# Substitutions in a minibinder against an APCDD1 domain-containing protein

The target was an APCDD1 domain-containing protein from Stappiaceae, possibly a single domain of it.

Target sequence: MRPTAIALCLALTVVAAETRAEPVVPASLQGEWTTDCLPIGRAGRHGMITRLVVDGSGQMSAWSQVFASNACREPTVQAQYRSQLLELQEDPEALRITHRIESILLKTNRDEVTAVYNDPETAAGCGLTGWQTHIARPVDGRSCSVFDLPEAGETLLDRVWVDGNGVAFGAYPLKWSVRTEDDLAKVPSAVRFYRTGY

Starting binder sequence: MTDEEIDKEEDEVFEKFIEFYKKKFGVNPEELKKLLKKAKKAGEGLDPKEFILFFVSLVGKNFLKDRKDFDKNEVEKELLKAYGEKLSK

In silico complex, binder last:
Amino acid sequence: MRPTAIALCLALTVVAAETRAEPVVPASLQGEWTTDCLPIGRAGRHGMITRLVVDGSGQMSAWSQVFASNACREPTVQAQYRSQLLELQEDPEALRITHRIESILLKTNRDEVTAVYNDPETAAGCGLTGWQTHIARPVDGRSCSVFDLPEAGETLLDRVWVDGNGVAFGAYPLKWSVRTEDDLAKVPSAVRFYRTGY
Amino acid sequence: MTDEEIDKEEDEVFEKFIEFYKKKFGVNPEELKKLLKKAKKAGEGLDPKEFILFFVSLVGKNFLKDRKDFDKNEVEKELLKAYGEKLSK
Repeated sequence: MRPTAIALCLALTVVAAETRAEPVVPASLQGEWTTDCLPIGRAGRHGMITRLVVDGSGQMSAWSQVFASNACREPTVQAQYRSQLLELQEDPEALRITHRIESILLKTNRDEVTAVYNDPETAAGCGLTGWQTHIARPVDGRSCSVFDLPEAGETLLDRVWVDGNGVAFGAYPLKWSVRTEDDLAKVPSAVRFYRTGY
Repeated sequence: MTDEEIDKEEDEVFEKFIEFYKKKFGVNPEELKKLLKKAKKAGEGLDPKEFILFFVSLVGKNFLKDRKDFDKNEVEKELLKAYGEKLSK
């Protein structure tokens, strides 16, 4: 007596769950990475350093530290980013990735920045009040300044170029908004990540 | 370019922004200067295009709410043009 197509489908569903593809994260992408001090802001007078950790399970954790100066002194605000790689697909020059946002947090580093985040006229506080210096808060899915941040659970696209000198993304760490193939970068951004701590 | 020279050139562009809003929409220049000071602090990490979008949104919300003659996109274009002519060089 053979299982019916219905029973076979249920058994295949269980087997499929057990055999579902986990992301195969290349060893060349795994590890700890950092950018140099990037000039950002008007006339490039401010700075940002992003640290990125990619583990073997595809968890991506990043800290983008903003500074008042382009010598990356005087921390002002830090973004903390967590996502999970879902799919990596090779294309001729890069890895096309999808990743699910798990959390985005912001932390103010100075009292005067906290005051700006708490000022309703500035829109910097993501529609929140009660910011406290050095206390990270979830901001995924919120509108902060001109940015509409992705929600927790939202899937984003990117391209990643990995070579012996480093890693570059098409969008990350500067953009958090690529949701469709039409918006997917075809070339790496100018921001390079260099391996640290290995 | 020194920080002082950059500040001077930015101030010149921002004075053009203030004059634009005064002439076009009658926004009080002193009130707009106060908002600009706050916007500069809130938008330190924004590149010029992002900052202009941010500032236009703030001015609209704080001074031009319900104005029928306020076209956000057209104002953004005008301010981006003024910025590009002065600070992109």

Every structure and binding effect described here was predicted by computation, and none was measured.

Mutant 1. Glu10Gln + Lys38His + Glu50Met caused a large decrease in predicted affinity relative to the starting design, which remained the incumbent, or best design so far. In the binder, Glu10 of helix 1 had formed a salt bridge with target Arg42, Lys38 of helix 2 had paired with target Asp119 and Glu121, and Glu50 of helix 3 had rested against target Val146 and Phe147. The mutant could not be placed reliably on the target. Losing charge pairs in separate parts of the interface was a plausible cause, although no single substitution could be blamed.

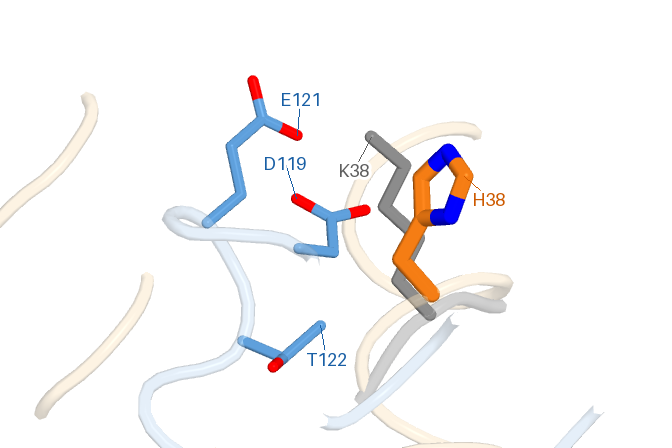
Lys38His, overlaid on the earlier design's pose near target Asp119, Glu121 and Thr122, with the old side chain in gray, the new one in orange and target residues in blue. These views use one predicted model apiece and draw its polar contacts as dashes; the text counts only contacts that most of the models share.

Mutant 2. Leu35Lys had a strongly negative predicted effect and was discarded. The leucine, in helix 2, had only grazed target Glu121. Although a lysine might have complemented that acid, no dependable model of the complex emerged. So faint a contact did not explain the loss; the leucine may instead have supported the binder's own hydrophobic packing, which a charged group would disturb.

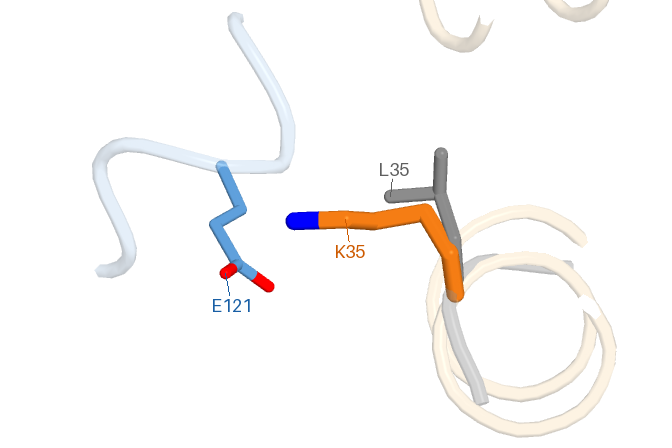
Leu35Lys, overlaid on the earlier design's pose beside target Glu121.

Mutant 3. With Pro48Gln, predicted affinity increased, and the mutant became the incumbent. The proline in helix 3 had made only glancing contact with target Arg42, whereas the glutamine packed against it. Binder Asp-free helix contacts also extended elsewhere, as Asn62 settled against target Glu121. Glutamine is longer than proline and constrains the backbone less, so either its reach or a small adjustment of the helix could have helped.

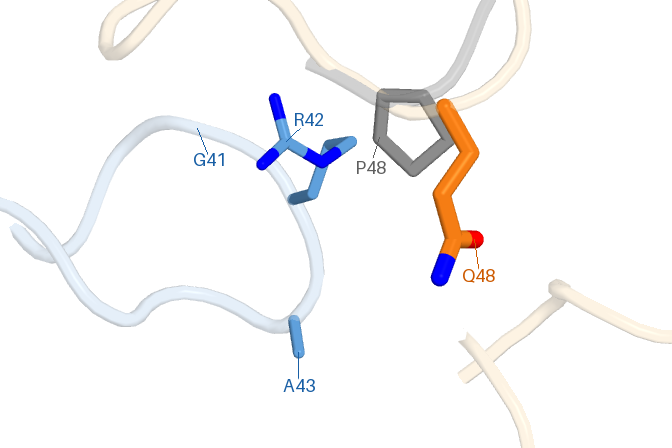
Pro48Gln with target Gly41, Arg42 and Ala43.

Mutant 4. For Glu50Gln the predicted effect was positive, and this substitution joined Pro48Gln in the incumbent. The glutamate had packed against target Phe147, while the glutamine merely brushed Val146 and Phe147. The gains lay elsewhere: the backbone of binder Gly43 hydrogen-bonded to target Arg42, and binder Leu87 packed against Arg42 and made a backbone-to-backbone hydrogen bond with target Ala43. Binder Gln48 lost its packing on Arg42. Removing a charge beside a nonpolar patch may have lowered the cost of shedding water there and let the binder sit differently.

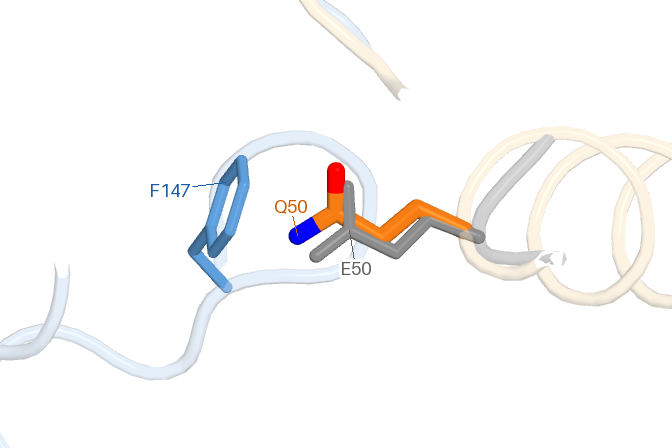
Glu50Gln beside target Phe147.

Mutant 5. Glu44Gly + Gly45Pro + Phe54Tyr left predicted affinity essentially unchanged and was not retained. In the loop after helix 2, Glu44 had packed against target His46 and hydrogen-bonded to it through the backbone, and glycine kept only faint contacts. Pro45, replacing a glycine that had scarcely met the target, packed on target Val66 and formed a backbone hydrogen bond with target Gly41. In helix 3, Tyr54 preserved the phenylalanine's packing on target Thr122, Ser145 and Val146 and added a hydrogen bond to the Thr122 backbone. These gains may have been offset by the weaker contacts at position 44 and by other losses, including that between binder Lys41 and target Val116.

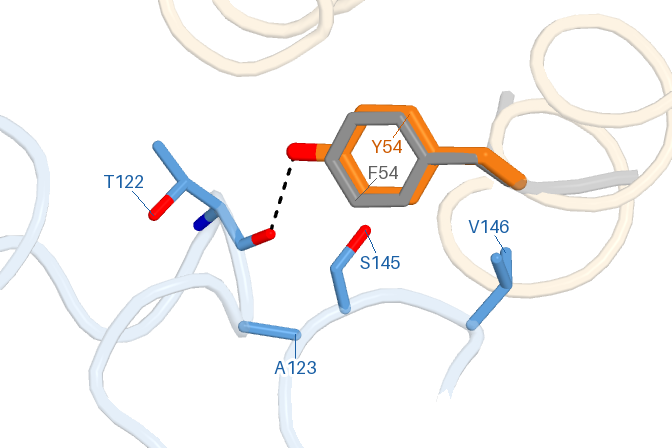
Phe54Tyr among target Thr122, Ala123, Ser145 and Val146.

Mutant 6. Predicted affinity decreased with Leu87Met, so the leucine stayed. From the binder's C-terminal tail, it had packed against target Arg42 and Ala43 and shared a backbone hydrogen bond with Ala43. Methionine kept only a light touch on Ala43. Both side chains are hydrophobic, which suggested that the compact, branched shape of leucine was what held the tail against this target loop.

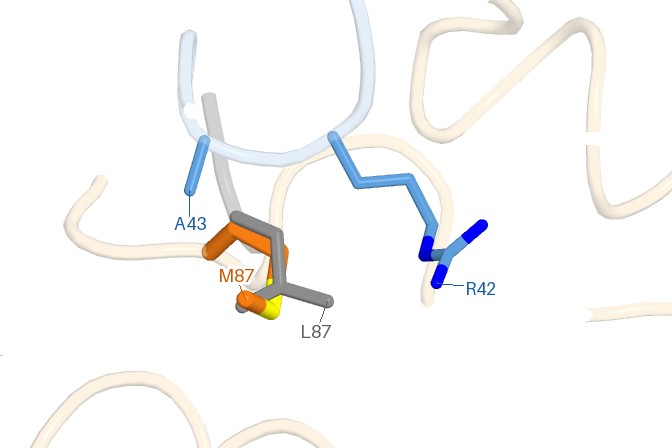
Leu87Met with target Arg42 and Ala43.

Mutant 7. The predicted effect of Asp3Tyr was negative, and the incumbent stood. Near the start of helix 1, the aspartate had barely reached target Arg45. The tyrosine packed against Arg45, hydrogen-bonded to it through the backbone and made another hydrogen bond to target Asn70. However, binder Ile6 lost its packing on Arg45, and binder Gly43 and Leu87 lost their interactions with target Arg42, though Gln48 regained contact there. The bulky ring appeared to gain its contacts at the expense of more useful ones.

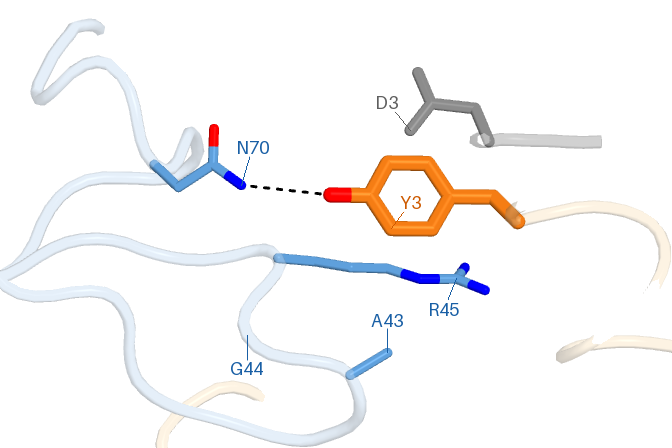
Asp3Tyr with target Ala43, Gly44, Arg45 and Asn70.

Mutant 8. Glu44Gly + Phe54Tyr + Ser88Asp decreased predicted affinity and was set aside. Gly44 kept the backbone hydrogen bond to target His46 but lacked the glutamate's packing, and Tyr54 again added a hydrogen bond to the backbone of target Thr122. Neither serine nor aspartate at position 88 engaged the target steadily, yet the neighboring Leu87 lost its packing on target Arg42 and its backbone bond to Ala43. Compared with mutant 5, both the absence of Pro45 and the new charge in the tail could have contributed.

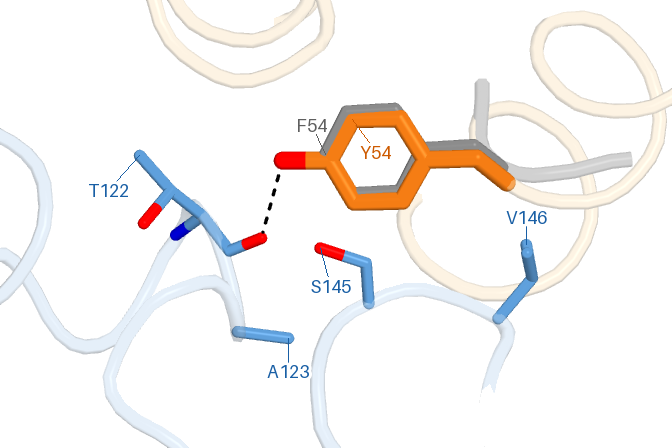
Phe54Tyr and the surrounding target residues Thr122, Ala123, Ser145 and Val146.

Mutant 9. Lys89Arg was about neutral in its predicted effect and was not adopted. The binder's terminal lysine had skimmed target Ala43, and arginine packed against it more closely while keeping the positive charge. A little extra contact at a probably mobile chain end seemed to be worth little.

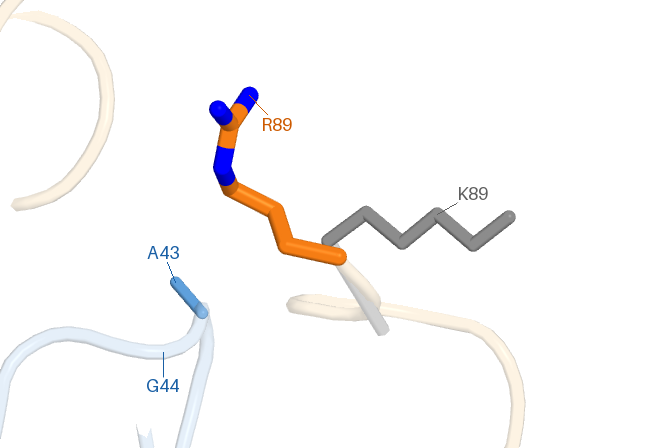
Lys89Arg near target Ala43 and Gly44.

Mutant 10. Leu58Met made no appreciable difference to predicted affinity, and the incumbent was kept. Both residues packed from helix 3 against target Thr122. Binder Gln50 gained packing on target Val146, and binder Lys89 reached target Pro39 and Gly44, without net benefit. Unlike position 87, this site appeared to accept either aliphatic side chain.

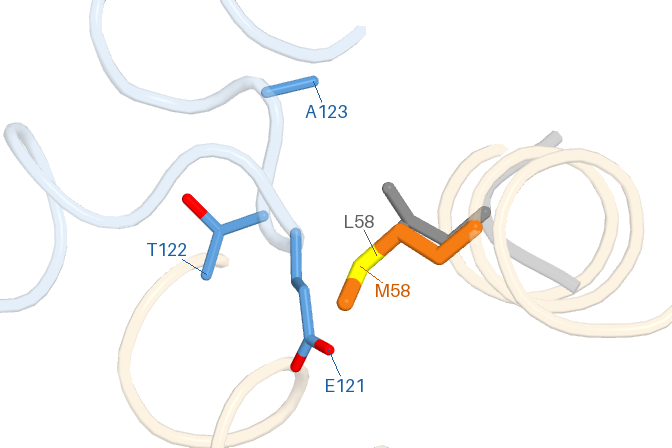
Leu58Met with target Glu121, Thr122 and Ala123.

Mutant 11. Lys41Ile + Gly45Pro + Phe54Tyr increased predicted affinity, and all three substitutions entered the incumbent. In helix 2, Lys41 had packed only against target Val116, whereas isoleucine also covered Glu112 and Val113 of the same target helix. Pro45 packed on target Val66, and Tyr54 added its hydrogen bond to the backbone of target Thr122. Binder Glu44 now packed against and hydrogen-bonded to target Thr76, and binder Lys38 gained packing on Thr122 as Ala42 lost it. The difference from mutant 5 lay in introducing Ile41 and keeping Glu44. A hydrophobic side chain suited the pair of valines, but its share of the gain was not isolated.

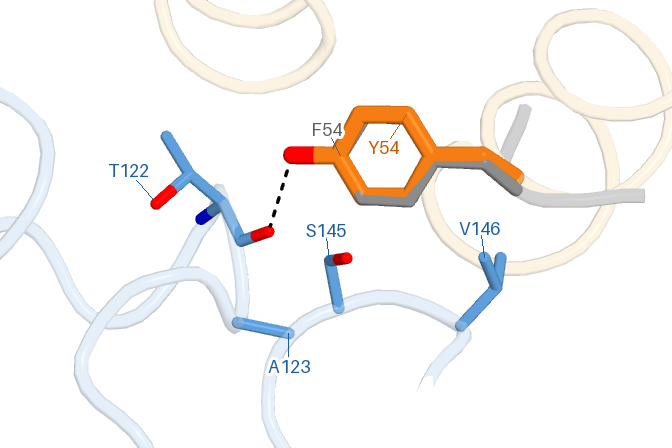
Phe54Tyr alongside target Thr122, Ala123, Ser145 and Val146.

Mutant 12. Gly43Glu had a negative predicted effect and was dropped. The glycine, at the end of helix 2, had lain in slight contact with target Arg42. The glutamate instead packed against target Ser145 and hydrogen-bonded to it, while binder Ile6 lost its packing on target Ala43 and binder Leu87 lost its backbone bond to that residue. Making room for a side chain may have shifted the binder away from the target's Ala43 loop.

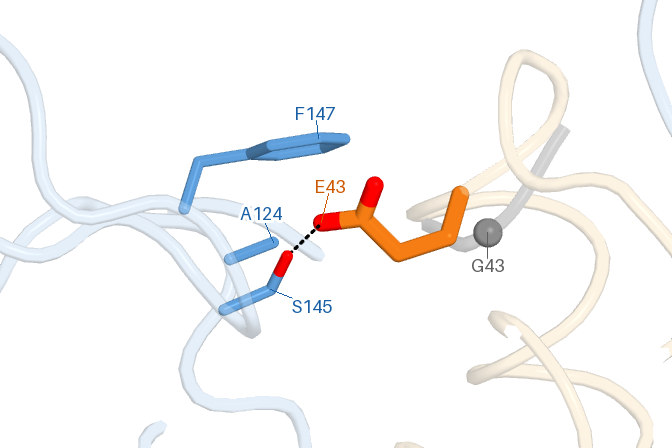
Gly43Glu with target Ala124, Ser145 and Phe147.

Mutant 13. Predicted affinity decreased sharply with Leu35Glu, which was rejected. In this incumbent the leucine packed against target Glu121, but the glutamate had no lasting contact with the target. Along helix 2, Lys38 lost its packing on target Thr122, and Ile41 withdrew from target Glu112 and Val113. New salt bridges, from binder Glu10 to target Arg45 and from binder Glu44 to target Arg42, did not compensate. Repulsion from Glu121 could have contributed, but lysine had also fared badly here, so loss of the hydrophobic side chain was the likelier common cause.

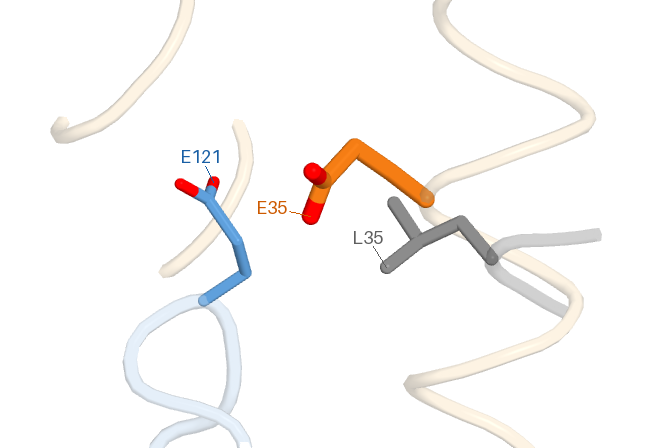
Leu35Glu beside target Glu121.

Mutant 14. For Leu58Tyr the predicted effect was negative, and leucine was retained. The tyrosine kept the packing against target Thr122 and extended it to Glu121, but binder Pro45 lost contact with target Val66. Since methionine had been tolerated, the large, rigid ring may have been the difficulty, perhaps tilting the binder enough to loosen the loop after helix 2.

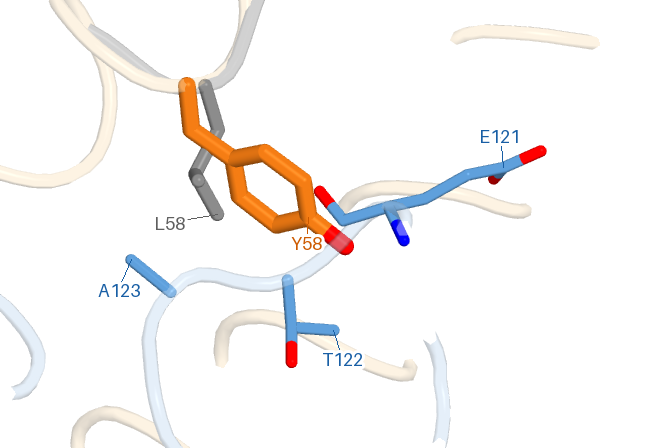
Leu58Tyr with target Glu121, Thr122 and Ala123.

Mutant 15. Ile41Leu decreased predicted affinity and was not carried forward. Leucine still packed against target Glu112 and Val116 but missed Val113, and binder Glu44 lost both its packing and its hydrogen bond with target Thr76. A new salt bridge between binder Asp3 and target Arg45 did not make up the difference. Because the two side chains are isomers, the result pointed to shape: branching close to the backbone appeared to fit this helical surface better.

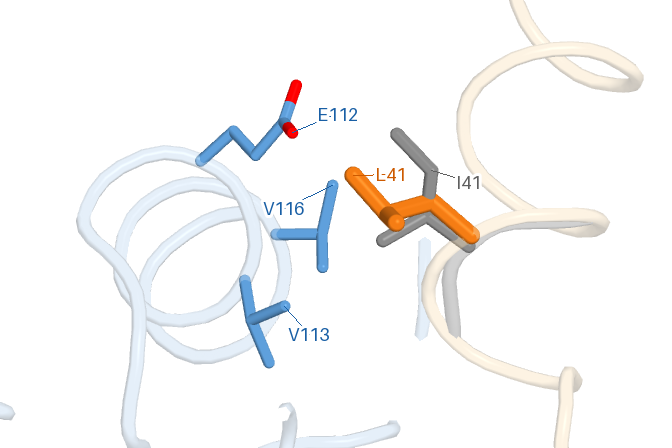
Ile41Leu against target Glu112, Val113 and Val116.

Mutant 16. The predicted effect of Lys40Leu + Tyr54Glu + Leu87Phe was strongly negative, and the incumbent held. Binder Lys40, in helix 2, had only brushed target Arg42. Tyr54 had covered target Thr122, Ser145 and Val146 and bonded to the Thr122 backbone, and Leu87 had held the tail against target Arg42 and Ala43. No trustworthy pose was obtained for the mutant. Exchanging a well-packed ring for a charge and enlarging the shape-sensitive residue 87 were both plausible causes, but their effects could not be separated.

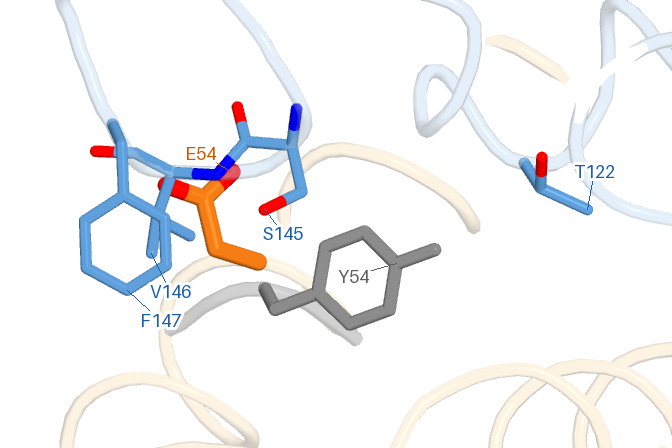
Tyr54Glu, overlaid on the earlier design's pose among target Thr122, Ser145, Val146 and Phe147.

The best design overall was mutant 11, which carried Lys41Ile + Gly45Pro + Pro48Gln + Glu50Gln + Phe54Tyr. Its predicted affinity was far higher than that of the starting design, and its interface was modelled with confidence.

Final binder sequence: MTDEEIDKEEDEVFEKFIEFYKKKFGVNPEELKKLLKKAKIAGEPLDQKQFILYFVSLVGKNFLKDRKDFDKNEVEKELLKAYGEKLSK

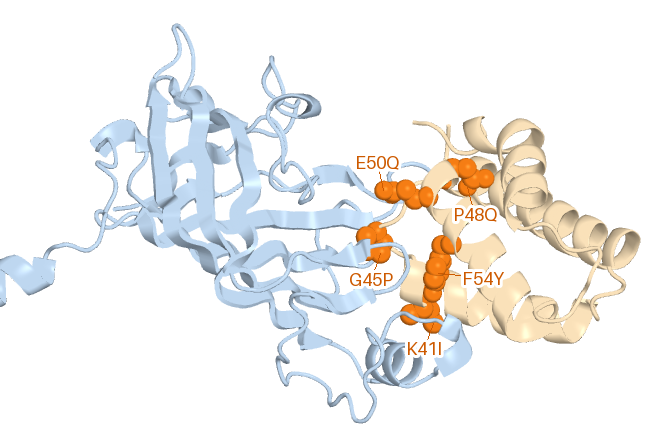
The whole final complex, with the target in pale blue, the binder in pale orange and the side chains that differ from the start as orange spheres.

The predictions favored a binder that met the target's charged patches with opposite charges and its nonpolar patches with closely fitting side chains. Around the target's Arg42 to Arg45 loop, binder Asp7 and Glu10 supplied salt bridges, Ile6 and Phe51 supplied packing, and Leu46 and Leu87 combined packing with backbone hydrogen bonds. In helix 2 of the binder, the favored residues were a hydrophobic Leu35, a positive Lys38 facing target Asp119 and Glu121, and a beta-branched Ile41 on target Val113 and Val116. In the following loop, Glu44 lay against target His46 and Thr76, and Pro45 against Val66. In helix 3, an aromatic residue at 54 and an aliphatic one at 58 covered target Thr122, with Tyr54 also reaching Ser145 and Val146 and Asn62 bonding to the backbone of Glu121. Glutamines at 48 and 50 were favored too, although neither made firm target contacts in the final model.

The predictions disfavored a charge of either sign at binder position 35, tyrosine at 3 or 58, glutamate in place of Gly43, and even the conservative exchanges Ile41Leu and Leu87Met. A new local contact was a poor guide by itself, since several mutants that made one lost contacts elsewhere and fell in predicted affinity.